Mutations in a nanobody directed at a CBS domain-containing protein

The target was a CBS domain-containing protein from Gammaproteobacteria.

Target sequence: MRNLQLFSTASVDHLLWSTKVQVAHMDSPALDIFTDFDVARPIVVDASTTAVGTGKIMEKTHAYMRLVIDKDDKFLGVVTMQELSHHNLLMTAKKLEHNIDEVLVTDVMVKREDLQAFDYDQIATAKVSDVVRILKENSLHHMLVIDHELHHIRGIIAASDLARKLSVPIEIHQRPSFSQIFNTAG

Starting nanobody, numbered sequentially along the chain: QVQLQESGGGLVQAGGSLRLSCAASGRTDDIYAIGWFRQAPGKEREFVAAIIWNGDSTKYVDSVKGRFTISRDNSKNTVYLEMNSLKPEDTAVYYCGALLSFLARSDRPEVYNYWGQGTQVTVSS

This is the structural model for those sequences.
Amino acid sequence: MRNLQLFSTASVDHLLWSTKVQVAHMDSPALDIFTDFDVARPIVVDASTTAVGTGKIMEKTHAYMRLVIDKDDKFLGVVTMQELSHHNLLMTAKKLEHNIDEVLVTDVMVKREDLQAFDYDQIATAKVSDVVRILKENSLHHMLVIDHELHHIRGIIAASDLARKLSVPIEIHQRPSFSQIFNTAG
Amino acid sequence: QVQLQESGGGLVQAGGSLRLSCAASGRTDDIYAIGWFRQAPGKEREFVAAIIWNGDSTKYVDSVKGRFTISRDNSKNTVYLEMNSLKPEDTAVYYCGALLSFLARSDRPEVYNYWGQGTQVTVSS
Repeated sequence: MRNLQLFSTASVDHLLWSTKVQVAHMDSPALDIFTDFDVARPIVVDASTTAVGTGKIMEKTHAYMRLVIDKDDKFLGVVTMQELSHHNLLMTAKKLEHNIDEVLVTDVMVKREDLQAFDYDQIATAKVSDVVRILKENSLHHMLVIDHELHHIRGIIAASDLARKLSVPIEIHQRPSFSQIFNTAG
Repeated sequence: QVQLQESGGGLVQAGGSLRLSCAASGRTDDIYAIGWFRQAPGKEREFVAAIIWNGDSTKYVDSVKGRFTISRDNSKNTVYLEMNSLKPEDTAVYYCGALLSFLARSDRPEVYNYWGQGTQVTVSS
């Protein structure tokens, strides 16, 4: 039997921050700017969740995206603050003849069949500059990455995460873009 | 609110050319992409071409590649569809649409948020 002791935290006022922060460059492998769901769990929202409630949580946590799942953990779609905007919620509520508080995330999400994504094998052989160029050309803020062999959403590339790893100052907007990163890092 | 107005349709002989215009007004900063779709009688609305509003990327359905060119004039908030080597099967009502979400595929009419009223293109044999 181990006799564990409890200690006061009064003299310990520093958090340990991860030392795994990777500094990336434009000629670095593209996987260096990739958030791999194999090592970092995606932040999800259940399909039965209201759109208003989701928007409040995302605003308070400064989140830009949530993956929508059902009760069986099947991926249904994606929401951002754009889909959750007050205007879009009002239009959706009117269309459904519901109160705005009754609108679900599934009523406003971009459905799985309507999404686009990168392929993991393609990203695995690319450089950061290759990814930034195509994201800039398409004015993308986030892009999912799929693994066709395993049939799952493998991860995500996000403009804000890329800016941090490249140490490029950007203004945080509701929809930060890779165009801002590319023009600044130039 | 985004408003779209198509123009440039008409009657043309096979092998001829037309240029369609899609003028956008209102909250145009919200637009992610402008797409051209067409609908022939008795058929569903089908994708023709799309262009990213603030980017360089374009997309075309295979049947129009090499014949149609989509472009944008930033100073006029207008997207053009240059249609060359027209064929009778190109006959349809052409609609432009505005897509607000960058998450969505631009070739899916279901994801477009705003539509113009359409312009008729008729290609005689």

All structures and effects described here were computed, and none was confirmed by experiment.

Step 1. With Asp29Ser, the binder likely ranked alongside the starting design, which was retained. Neither residue at this CDR1 position made a lasting contact with the target, so the lost charge presumably mattered little.

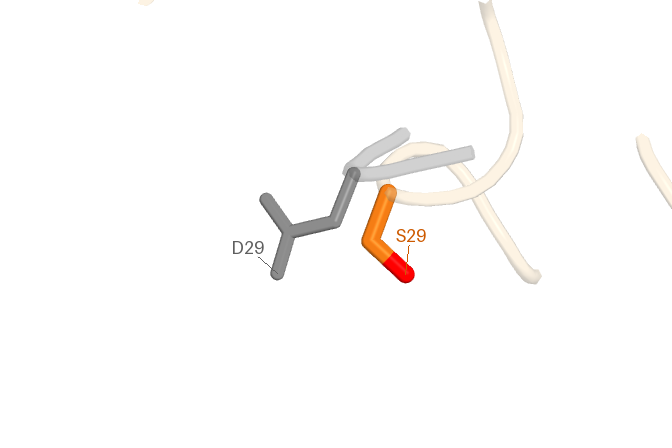
Asp29Ser, with the old side chain gray and the new one orange; target residues, blue elsewhere, are too distant to be drawn. Dashes in these pictures mark polar contacts in a single prediction; the description keeps to bonds found in a majority of the models.

Step 2. Binding was modelled for Tyr32Gly, which hurt it severely. In CDR1, the tyrosine had rested against target Ser139 and Leu140 and hydrogen-bonded to the backbone of Asn138. The variant could not be placed reliably on the target, suggesting that this patch needed a substantial side chain against it.

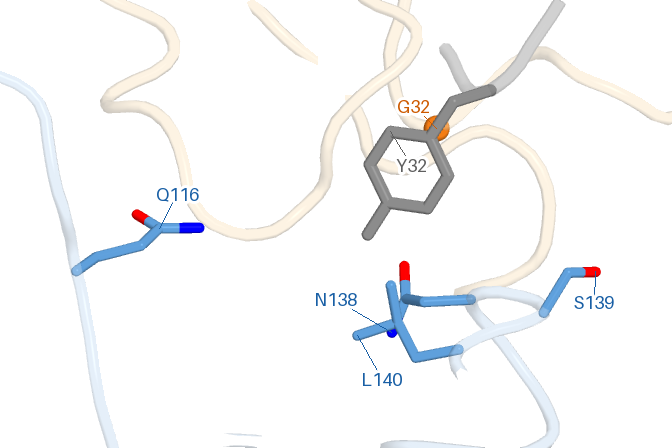
Tyr32Gly beside target Gln116, Asn138, Ser139 and Leu140.

Step 3. Asp29Gln with Leu100Thr was predicted to leave complex formation essentially unaffected, and neither was kept. Binder position 29 still had no steady partner. Position 100, in CDR3, bonded to target Gln82 through its backbone, which threonine supplied just as leucine had.

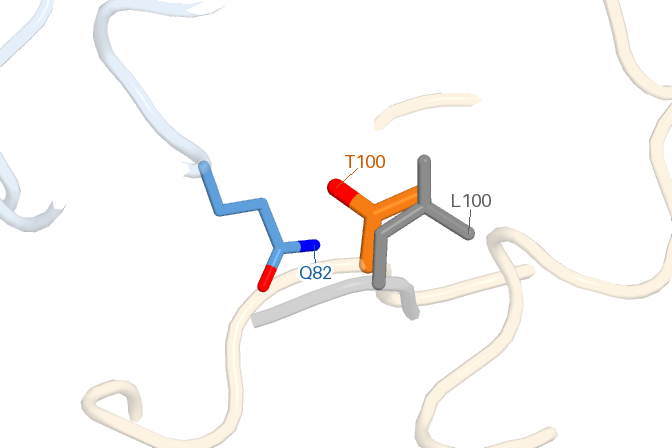
Leu100Thr beside target Gln82.

Step 4. With Phe102Ile, Ala104Asn and Val111Asn in CDR3, the binder likely ranked far below the best design so far. Its Phe102 had lain against target Leu140, His141 and His142, its Ala104 had grazed target Val110, Asp114 and Gln116, and its Val111 had leaned on target Asp114. No dependable arrangement of the complex emerged, and the loss could not be assigned to one mutation.

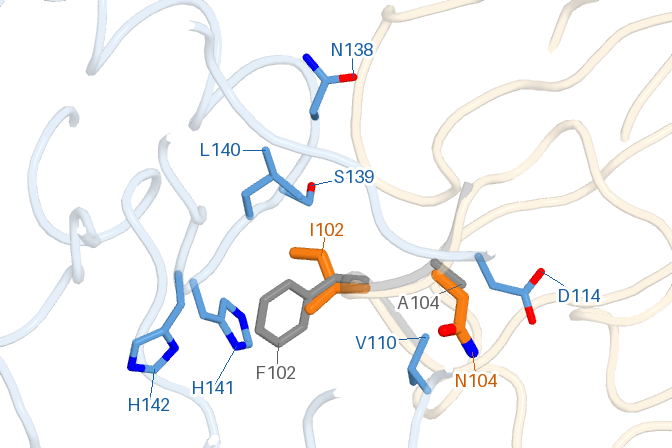
Phe102Ile and Ala104Asn, laid onto the earlier design's pose, with target Val110, Asp114 and Asn138 through His142.

Step 5. Binding was modelled for Tyr32His with Asp56Thr, which helped it, and both were carried forward. The binder's smaller His32 ring retained only the contact with target Ser139, while Thr56 in CDR2 preserved the backbone pairing with target Glu137. Two hydrogen bonds disappeared elsewhere, so the contacts did not explain the gain. Removing a negative charge near Glu137 may have contributed.

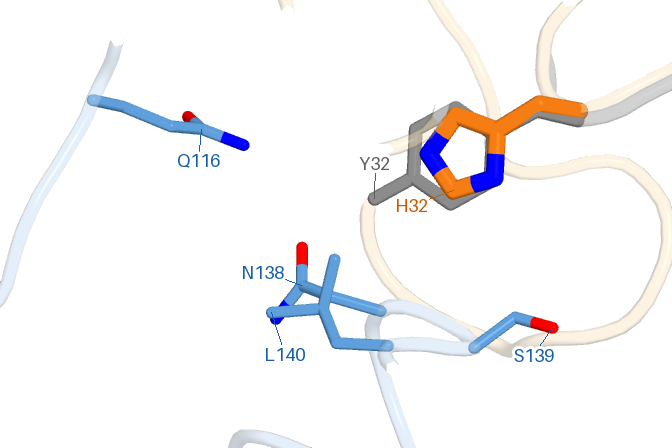
Tyr32His beside target Gln116, Asn138, Ser139 and Leu140.

Step 6. Ala104Leu was predicted to disfavor complex formation strongly. Alanine had only brushed target Val110, Asp114 and Gln116, and with leucine the binder found no convincing placement. The position probably had little room for a larger side chain, which might also have counted against asparagine in step 4.

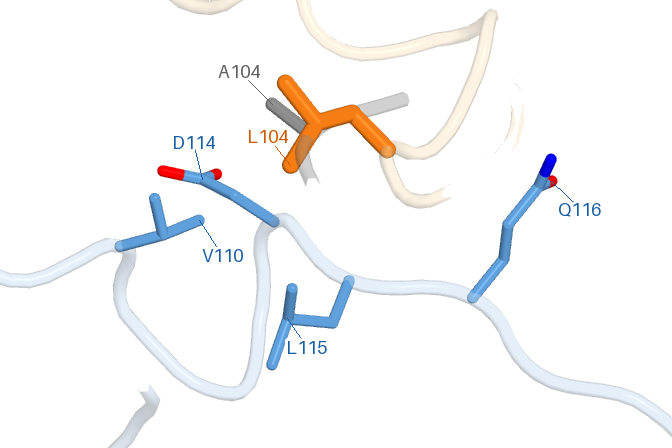
Ala104Leu beside target Val110, Asp114, Leu115 and Gln116.

Step 7. With Glu110Arg, the binder likely ranked above the best design so far, and the mutation was kept. The CDR3 glutamate had sat near the similarly charged target Asp114. Arginine lay against target Glu113 and Asp114 and formed salt bridges with both, an attraction that apparently outweighed its closeness to target Lys111. Binder Tyr114 also gained a hydrogen bond to target His87.

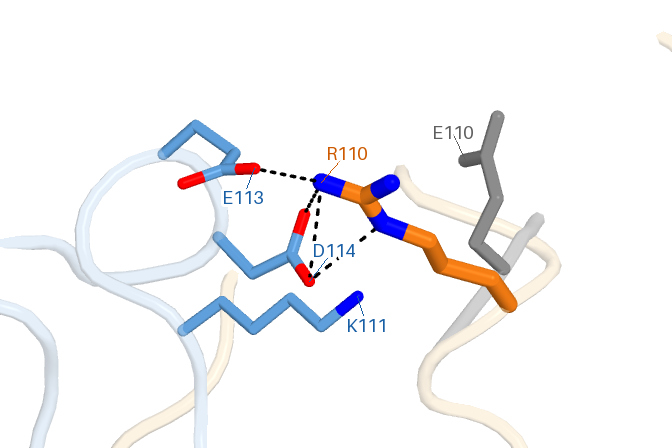
Glu110Arg beside target Lys111, Glu113 and Asp114.

Step 8. Binding was modelled for Gly55Arg with Tyr114Phe, which hurt it. The new CDR2 arginine bonded to the backbone of target Lys136 and leaned on Glu137, but binder Thr56 and Ser57 lost their backbone pairing with that glutamate. In CDR3, phenylalanine lacked tyrosine's hydroxyl, and the hydrogen bond to target His87 vanished. Either loss could have been responsible.

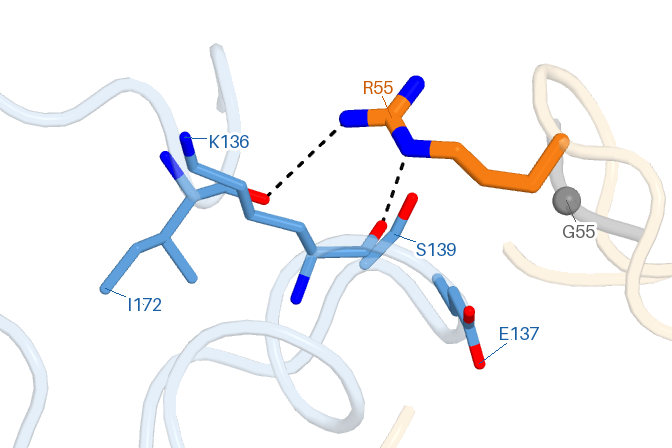
Gly55Arg beside target Lys136, Glu137, Ser139 and Ile172.

Step 9. Leu103Phe with Arg108Ser was predicted to leave complex formation about unchanged, and both were set aside. Binder Leu103 had touched target Val78, Thr80 and Val110; phenylalanine gave up the last but reached Met65, Leu115 and His142. At binder position 108, a salt bridge to target Asp114 became a hydrogen bond, and a bond to the Glu113 backbone was lost. Broader packing may have offset weaker electrostatics.

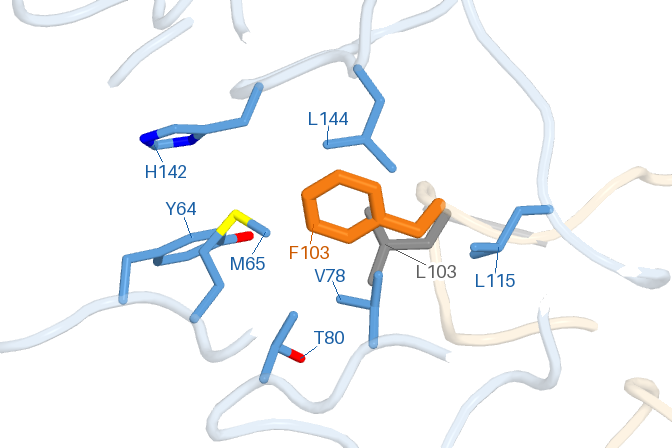
Leu103Phe among target residues including Met65, Val78, Thr80, Leu115 and His142.

Step 10. With Ser57Ile and Val111Tyr, the binder likely ranked far below the best design so far. The tyrosine added hydrogen bonds to target Asp114 and the Lys111 backbone. Isoleucine, however, lost serine's hydrogen bond to target Asn138, and binder residues 56 and 57 both came unpaired from target Glu137. Disruption of CDR2 seemed the likelier cause, although neither mutation was tested alone.

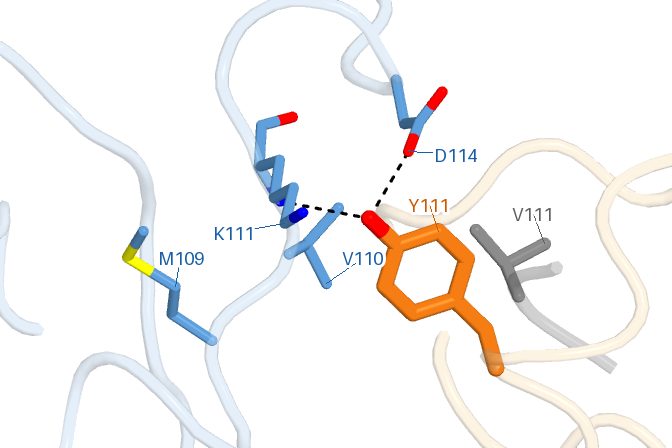
Val111Tyr beside target Met109, Val110, Lys111 and Asp114.

Step 11. Ser101Asn had little predicted effect on complex formation and was not kept. This CDR3 residue preserved its hydrogen bond to target Glu83 and added packing against Glu83 and Val110. Contacts elsewhere were both gained and lost, apparently without net benefit.

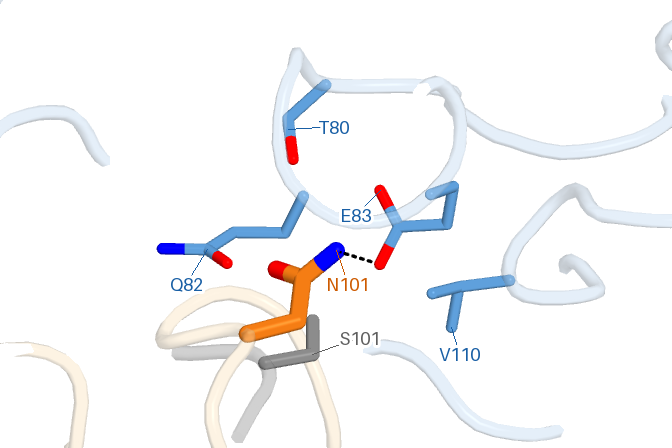
Ser101Asn beside target Thr80, Gln82, Glu83 and Val110.

Step 12. Binding was modelled for Ser101Arg, Phe102Pro and Ser106Pro, which together helped it and were carried forward. Arginine traded serine's hydrogen bond for packing against target Glu83 and Val110. Binder Pro102 gave up the aromatic contacts and merely grazed target Leu140, while binder Pro106 just reached target Gln116. The contacts alone did not explain the gain; a positive charge near Glu83, or a CDR3 loop stiffened by prolines, might have contributed.

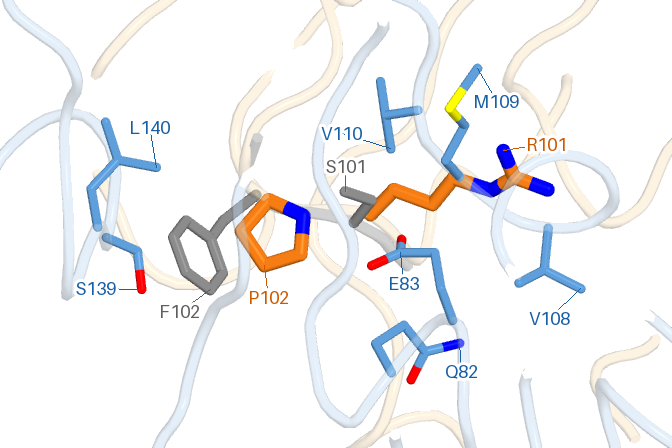
Phe102Pro and Ser101Arg with target residues including Gln82, Glu83, Val110 and Leu140.

Step 13. Arg101Gly, Arg105Met and Tyr114Val together were predicted to disfavor complex formation. Glycine surrendered the packing against target Glu83 and Val110, and valine lost a faint contact with target His87. Methionine still lay along target Asp114 to Gln116 but lacked arginine's hydrogen bond to the Glu113 backbone. Removing two positive charges from beside this acidic surface was a plausible cost.

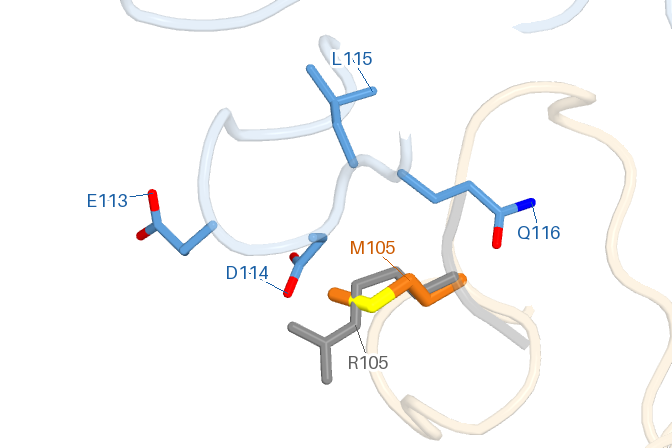
Arg105Met beside target Glu113 through Gln116.

Step 14. With Ile52Gly, the binder likely ranked below the best design so far. The CDR2 isoleucine had rested on target Asn138, whereas glycine made no lasting contact, and binder Ser57 also stopped packing against target Glu137. The branched side chain probably both covered the target and supported its own loop.

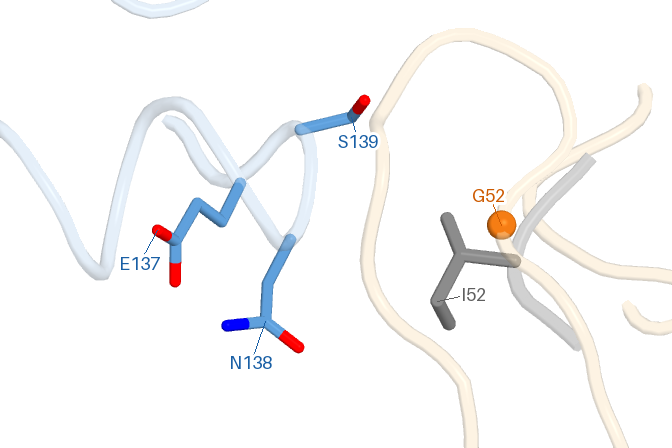
Ile52Gly beside target Glu137, Asn138 and Ser139.

Step 15. Binding was modelled for Arg105Tyr with Pro106Ser, which hurt it. Tyrosine kept the backbone pairing with target Asp114 but lost the packing there and the bond to the Glu113 backbone. Serine made no steady contact, and binder Arg110 lost its salt bridge to target Glu113. New backbone bonds to target Gln116 apparently did not compensate.

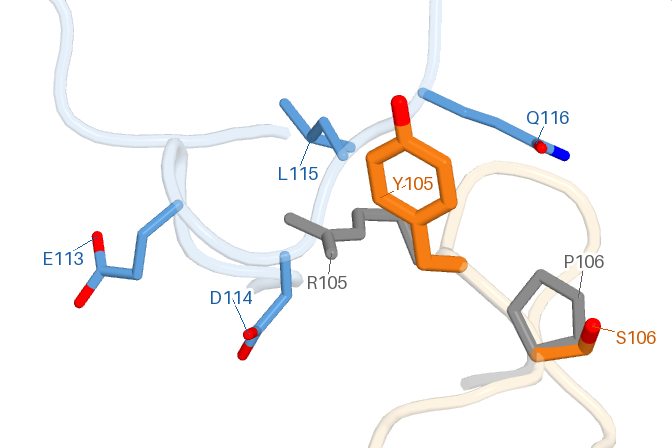
Arg105Tyr and Pro106Ser beside target Glu113 through Gln116.

The best design overall came from step 12 and carried Tyr32His, Asp56Thr, Ser101Arg, Phe102Pro, Ser106Pro and Glu110Arg. It ranked far above the start in predicted binding, with a confidently modelled interface.

Final sequence: QVQLQESGGGLVQAGGSLRLSCAASGRTDDIHAIGWFRQAPGKEREFVAAIIWNGTSTKYVDSVKGRFTISRDNSKNTVYLEMNSLKPEDTAVYYCGALLRPLARPDRPRVYNYWGQGTQVTVSS

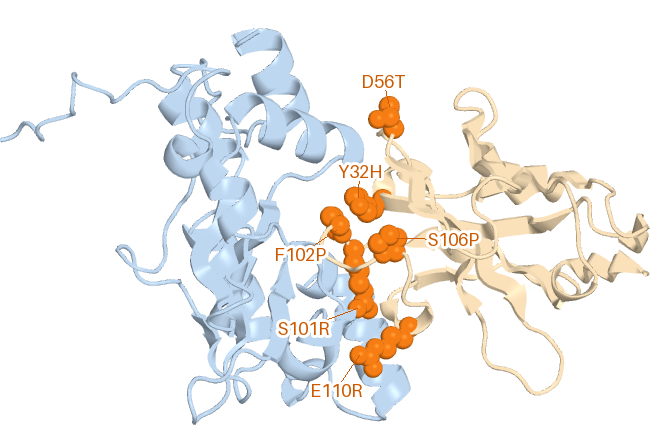
The final complex, with the target pale blue, the binder pale orange and the side chains that differ from the start as orange spheres.

The predictions favored a positively charged CDR3, with binder arginines 105, 108 and 110 around target Glu113 and Asp114. They also favored Arg101 beside target Glu83, tested only together with binder prolines 102 and 106. Binder position 103 met target Val78 with a hydrophobic side chain, either leucine or phenylalanine. Against target Glu137 to Ser139, the preferred binder offered a ring at 32, the bulk of isoleucine at 52, and small polar residues at 56 and 57 with their backbone pairing intact. The predictions argued against glycine at binder positions 32 and 52, bulk at 104 and an acid at 110, and against combinations that removed Arg105 or unpaired CDR2, even when these added contacts elsewhere.